# A nanobody interface with a Flavobacteriaceae lipocalin-like protein

## Sequences and site

Target, a lipocalin-like domain-containing protein from Flavobacteriaceae: MKHIITISIIILTSCVGLKNVSNELAGKWECYHKELEDGTTKSTDLFSGEEFEYSCDGLIIELKSDFTGSESIGGITFEYKKNDSILNLGNRNYVIEKLTKTELVIRDYDSDGTNLSNFRQKFKKIE

Starting nanobody: EVQLVESGGGLVQAGGSLRLSCVASGIFASLNYAAWYRQPPGNERDWVATIRGGSTKYADSVKGRFTVSRDNAKNTLYLQMNSLEPEDTATYYCWDIQNRIWGQGTLVTVSS

The two are predicted to dock like this:
């Protein structure tokens, strides 16, 4: 009885001591802020002349403990993986700039270069 | 990666109609704030129409003839083109304003 509890605690602390993704990333994340890599939050459409602010468009991502996830914009499901500061969401790569129990900040990097978005997106955990 | 793919272009006679589609694919792909542009042969890319949420705006040259719309469930942007004239001949591009992504284009040729 008592050593079963001790073994479970040790196993949990050992999992936390590794570069694991499931405990910190698992959950639902709501995008609350979107900006360009340089911090710019608004722009002017050069052809229409309309001024606008970059928007998360109500984006919510769910990252499950089984390393699958989904996103609310396109309803797309994907697999995810974290390797050090790199977060792979399906075929898309991001740099993790911040990850806490409640906040995730990711930045685009190193896409194929033809339609590169260079955004930073900030998320708060909602579940 | 996010991609935009236009379709529905082709050869049409003057006075005819075409409907173009732009499908966004990939994680975080959205066409909630998007535009249609066109590039006539040998010319610069010109703005045609913009949609932002439910609000639309049009270039004077197409106002009353073209309608932009969006199907949220299909993540697809449409351009309905009526009363086509030879000067509407161009490659039509979808532009995702929020994510700064161009599509590859679809050619529309309007013959007299």
């Amino acid at each position: 009885m008592k050593h079963i509890i001790t073994i479970s605690i040790i196993i949990l602390t050992s999992c936390v001591g590794l570069k694991n993704v499931s405990n910190e990333l698992a959950g639902k994340w709501e995008c609350y802020h979107k900006e360009l890599e340089d911090g710019t939050t608004k722009s002017t459409d050069l052809f229409s002349g309309e001024e606008f602010e970059y928007s998360c468009d109500g984006l919510i991502i769910e990252l499950k403990s089984d390393f699958t996830g989904s996103e609310s914009i396109g309803g797309i499901t994907f697999e995810y993986k974290k390797n050090d500061s790199i977060l792979n969401l399906g075929n898309r790569n991001y740099v993790i700039e911040k990850l806490t129990k409640t906040e995730l900040v990711i930045r685009d990097y190193d896409s194929d270069g033809t339609n590169l978005s260079n955004f930073r997106q900030k998320f708060k955990k909602i579940e | 990666e996010v991609q935009l793919v236009e379709s529905g272009g082709g050869l049409v006679q003057a006075g005819g109609s075409l409907r173009l589609s732009c499908v966004a694919s990939g994680i975080f792909a959205s066409l909630n704030y998007a535009a249609w542009y066109r590039q006539p042969p040998g010319n610069e890319r010109d703005w045609v129409a913009t949609i932002r949420g439910g609000s639309t705006k049009y270039a004077d040259s197409v106002k009353g003839r073209f309608t932009v719309s969006r199907d949220n469930a299909k993540n697809t942007l449409y351009l309905q083109m009526n009363s086509l004239e030879p000067e509407d001949t161009a490659t039509y591009y979808c532009w995702d304003i929020q994510n700064r992504i161009w599509g590859q284009g679809t050619l529309v040729t309007v013959s007299s």

The site spans target strands and loops, mixing hydrophobic side chains with charged ones. The binder approaches it with its CDR loops and part of its framework. Numbering is sequential along each chain and follows no antibody scheme.

All structures and effects on binding are computed judgments of a modelled interface, not measurements. Each variant carries two binder mutations and is compared with the working design, the best so far, so neither mutation's effect is isolated.

## Hydrophobic and polar contacts of CDR3 and CDR1

Changing Ile97 to Arg and Gln98 to Ala in CDR3 is predicted to disfavor binding. The variant cannot be placed reliably on the target. Ile97 originally packs on target Phe52, while Gln98 lies against target Tyr54 and hydrogen bonds to the backbone of Glu53 and Ser55. Alanine has no polar side chain to offer there.

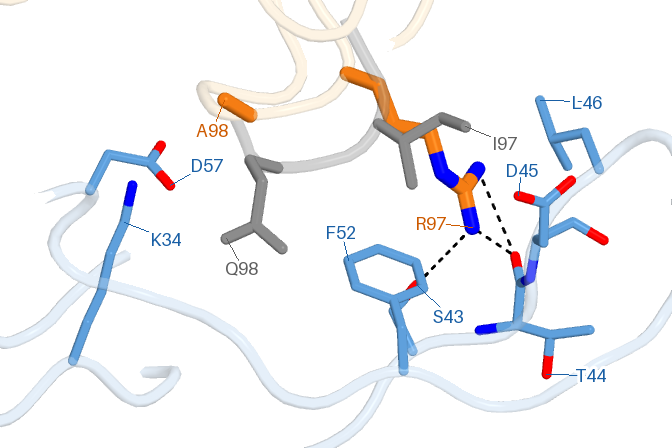
Ile97 to Arg and Gln98 to Ala near target Lys34, Asp45 and Phe52, with old side chains gray, new ones orange and target residues blue. Dashes in these pictures mark polar contacts in a single prediction; a bond that most other predictions lack is treated as absent in the text.

The model suggests that Phe28 to Tyr with Arg100 to Trp leaves affinity far lower, with no dependable pose. Phe28, in CDR1, rests among target Leu59, Ile61 and Tyr94, and Arg100, in CDR3, on target Leu36 and Phe119. The added hydroxyl or the rigid indole may fit poorly.

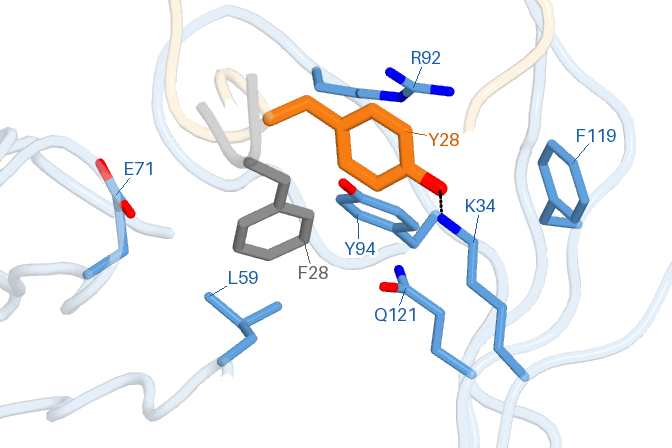
Phe28 to Tyr near target Leu59, Glu71 and Tyr94.

In our computational screen, Asn99 to Ile with Ile101 to Leu is predicted to weaken binding. The binding mode becomes uncertain. Isoleucine cannot reproduce the side-chain hydrogen bonding of Asn99, which engages target Lys34, and leucine reshapes the residue packed against target Asn115.

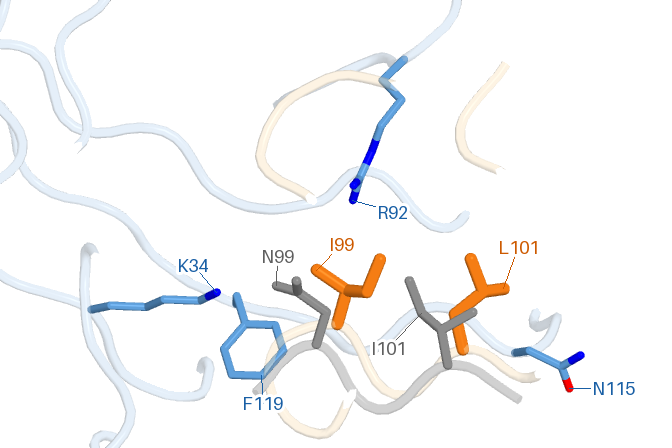
Asn99 to Ile and Ile101 to Leu near target Lys34, Arg92 and Asn115.

Phe28 to Leu with Ile101 to Asn is computed to disfavor binding strongly. No convincing complex emerges. Losing the ring beside target Leu59 and a nonpolar contact with target Asn115 may be responsible.

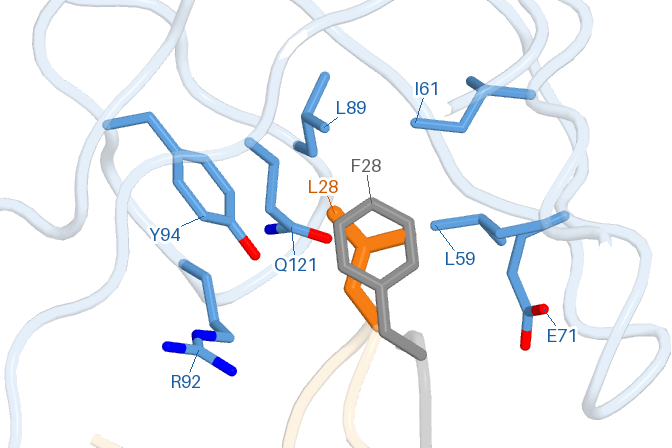
Phe28 to Leu near target Leu59, Ile61 and Tyr94.

## Around target Lys34, Arg92 and Phe119

The model suggests that Gly26 to Tyr with Asn99 to Glu raises affinity. Where Asn99 hydrogen bonds to target Lys34, Glu99 forms salt bridges with both Lys34 and Arg92, plus a backbone hydrogen bond to target Ser117. Tyr26, like the glycine, only grazes the target, so charge pairing is the likelier explanation. This variant becomes the working design.

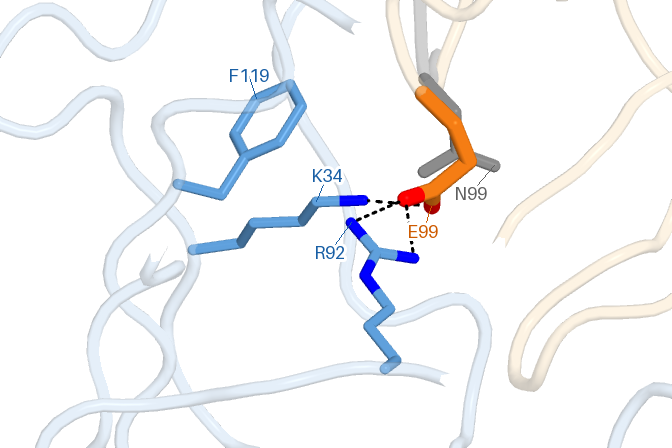
Asn99 to Glu near target Lys34 and Arg92.

Our screen predicts weaker binding for Arg52 to Tyr with Arg100 to Thr. In CDR2, a salt bridge with target Glu50 gives way to simple packing. Thr100 hydrogen bonds to target Ser117 but loses the arginine's contacts with Leu36, Tyr54 and Phe119, probably because it is too short.

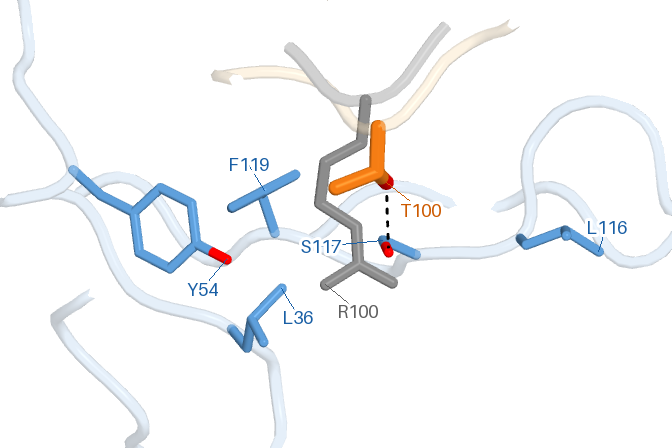
Arg100 to Thr near target Leu36, Tyr54, Ser117 and Phe119.

Tyr26 to Glu with Arg100 to Ala is predicted to disfavor binding strongly, and the pose is unresolved. Tyr26 has little contact to lose, whereas alanine removes the long chain lying on target Leu36, Tyr54 and Phe119, the more plausible cost.

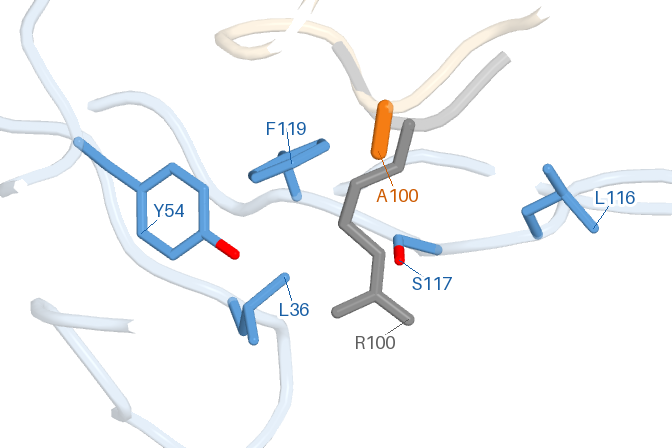
Arg100 to Ala near target Leu36, Tyr54 and Phe119.

## The CDR1 contact surface

The model suggests that Phe28 to His with Gly54 to Asp leaves affinity higher than before. Phe28 packs on target Leu59 and Ile61. His28 keeps Leu59, reaches Ile73, and hydrogen bonds to target Lys34, Asp57 and the backbone of Ser55 and Cys56. A compact polar ring appears to suit this mixed surface. Binder position 54, in CDR2, has no persistent contact before or after. Both mutations join the working design.

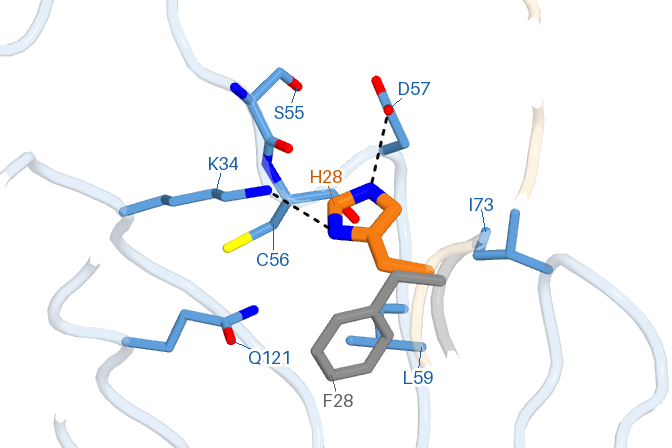
Phe28 to His near target Lys34, Asp57, Leu59 and Ile73.

In our screen, Ile27 to Tyr with Tyr33 to Ser is predicted to weaken binding greatly. Tyr27 retains the isoleucine's packing on target Glu71, Phe78, Leu89 and Arg92 and adds Ile61 and Tyr94. Ser33, however, loses the ring contact with target Phe52, and binder Arg52 loses its salt bridge to target Glu50. These losses seem to outweigh the extra packing.

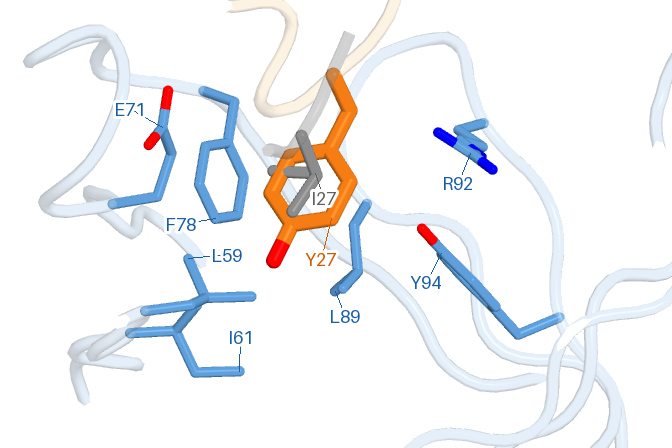
Ile27 to Tyr near target Phe78, Leu89 and Tyr94.

## The CDR3 tip and accompanying CDR1 positions

Ser30 to Tyr with Arg100 to Trp is computed to disfavor binding strongly, yielding no trustworthy pose. Ser30 only brushes target Ile73. Arg100 by now packs on target Tyr54, Leu116 and Phe119 and hydrogen bonds to the Leu116 backbone, an arrangement that tryptophan may be unable to copy.

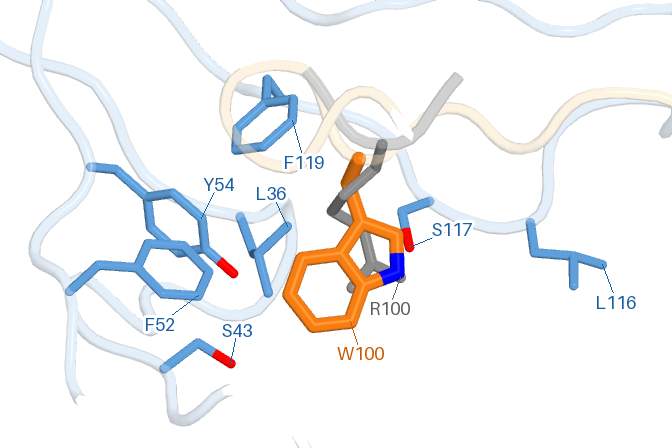
Arg100 to Trp near target Tyr54, Leu116 and Phe119.

The model suggests that Ser30 to Thr with Glu99 to Ile leaves affinity far lower. The binder's position is again uncertain. Threonine is a modest change at a marginal contact, so suspicion falls on isoleucine, which cannot form salt bridges with target Lys34 and Arg92.

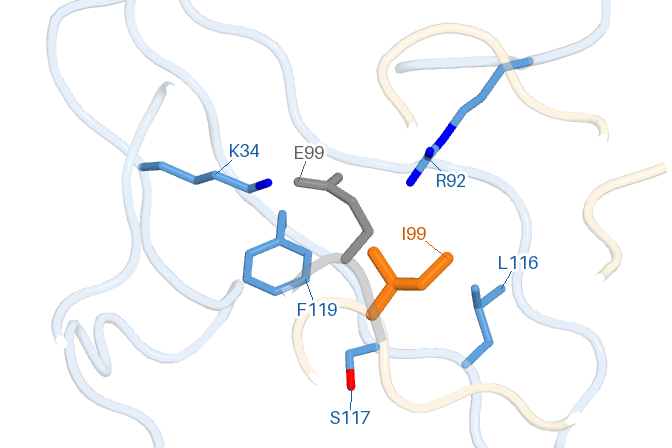
Glu99 to Ile near target Lys34 and Arg92.

Our screen predicts much weaker binding for Gln98 to Arg with Arg100 to Leu. Arg98 trades a hydrogen bond to the target Glu53 backbone for a salt bridge with Asp57. Leu100 still packs on target Tyr54 and Phe119 but loses the hydrogen bonds to Leu116 and Ser117, and binder Lys57 parts from target Glu50. The new salt bridge apparently does not compensate.

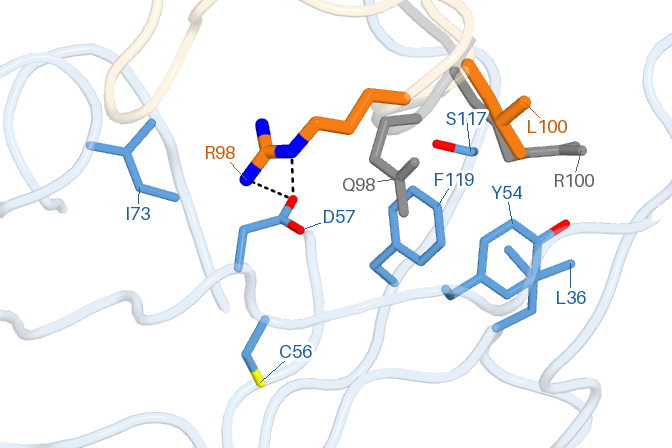
Gln98 to Arg and Arg100 to Leu near target Tyr54, Asp57 and Phe119.

Glu99 to His with Arg100 to Asn is predicted to disfavor binding strongly, with no credible pose. Histidine lacks the negative charge that pairs with target Lys34 and Arg92, and asparagine probably lacks the reach to span target Tyr54, Leu116 and Phe119.

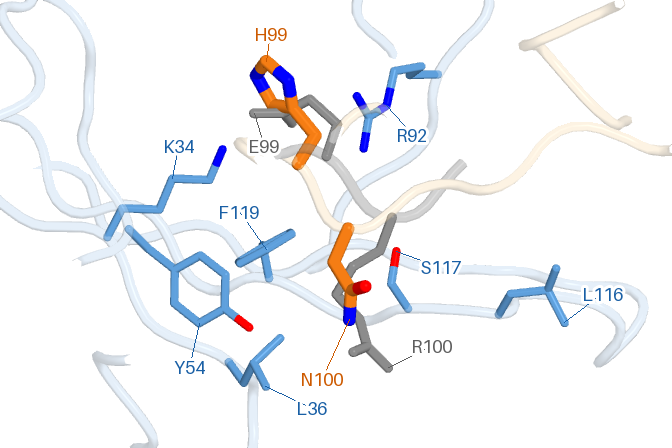
Glu99 to His and Arg100 to Asn near target Lys34, Arg92 and Phe119.

## CDR1 and the patch at target Phe52

The model suggests that Tyr26 to Arg with His28 to Arg lowers affinity sharply. Arg26 replaces a glancing contact with packing on target Arg92. Arg28 keeps target Leu59 but loses the histidine's hydrogen bonds and sits near Lys34 and Arg92. Repulsion between positive charges is a likely cause.

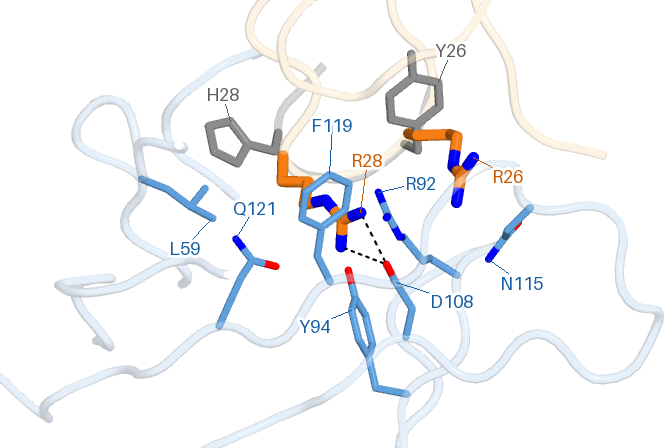
Tyr26 to Arg and His28 to Arg near target Leu59 and Arg92.

In our screen, Ala29 to Leu with Tyr33 to Val is predicted to weaken binding greatly, and no pose is well supported. Leucine adds bulk where Ala29 skims target Gly74. Valine, like serine earlier, removes the ring that packs on target Phe52.

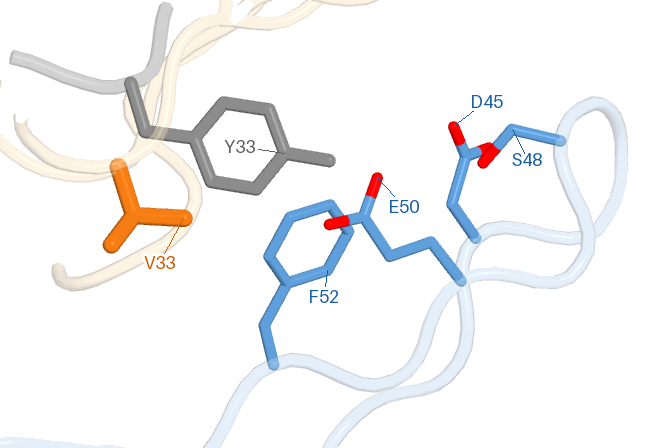
Tyr33 to Val near target Glu50 and Phe52.

Asn32 to Asp with Ile97 to Tyr is computed to favor binding. Tyr97 preserves the isoleucine's packing on target Phe52 and also packs against and hydrogen bonds to Asp45, so a ring bearing a hydroxyl seems to serve both neighbors. Neither residue at binder position 32 makes a lasting contact. His28 also gains a hydrogen bond to target Tyr94. Both mutations are retained.

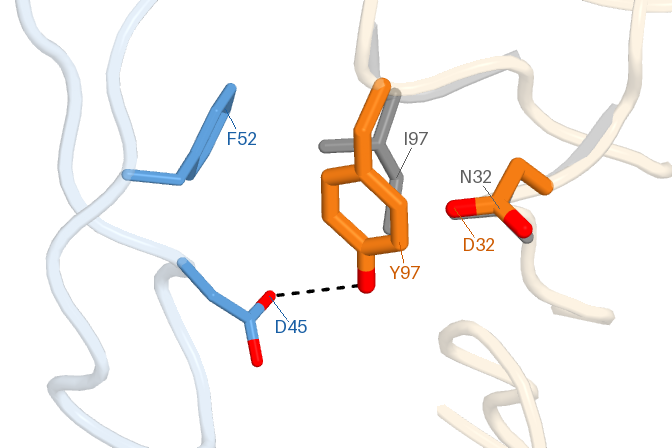
Asn32 to Asp and Ile97 to Tyr, shown with target Asp45 and Phe52.

## What the target wants from a binder

The best design carries Tyr26, His28, Asp32, Asp54, Tyr97 and Glu99. Its interface is modelled with confidence, and its predicted binding is far better than that of the starting nanobody.

Final sequence: EVQLVESGGGLVQAGGSLRLSCVASYIHASLDYAAWYRQPPGNERDWVATIRGDSTKYADSVKGRFTVSRDNAKNTLYLQMNSLEPEDTATYYCWDYQERIWGQGTLVTVSS

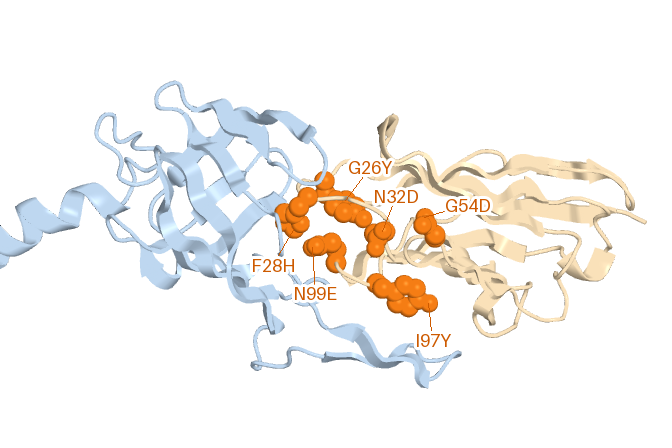
The final complex, with the target pale blue, the binder pale orange and side chains that differ from the start as orange spheres.

In CDR3, the predictions favor an acid at position 99 between target Lys34 and Arg92, and tyrosine at 97 against target Asp45 and Phe52. They also favor keeping Gln98, which hydrogen bonds to the target backbone, and Arg100, whose long chain packs on target Tyr54, Leu116 and Phe119. Every variant replacing Arg100 scores worse, although each carries a second mutation.

In CDR1, they favor Ile27 on target Phe78 and Leu89, a small polar ring at 28, and an aromatic at 33 on target Phe52. In the final model, His28 packs on target Leu59 and Ile73 and hydrogen bonds to Tyr94. Binder Arg52 pairs with target Glu50, while framework Tyr37 and Trp47 cover target Phe47. Contacts offer little explanation for binder Tyr26, Asp32 and Asp54, which may simply be passengers.

The predictions argue against new positive charges in CDR1 near target Lys34 and Arg92, small side chains at 33, and replacing either the acid at 99 or the arginine at 100.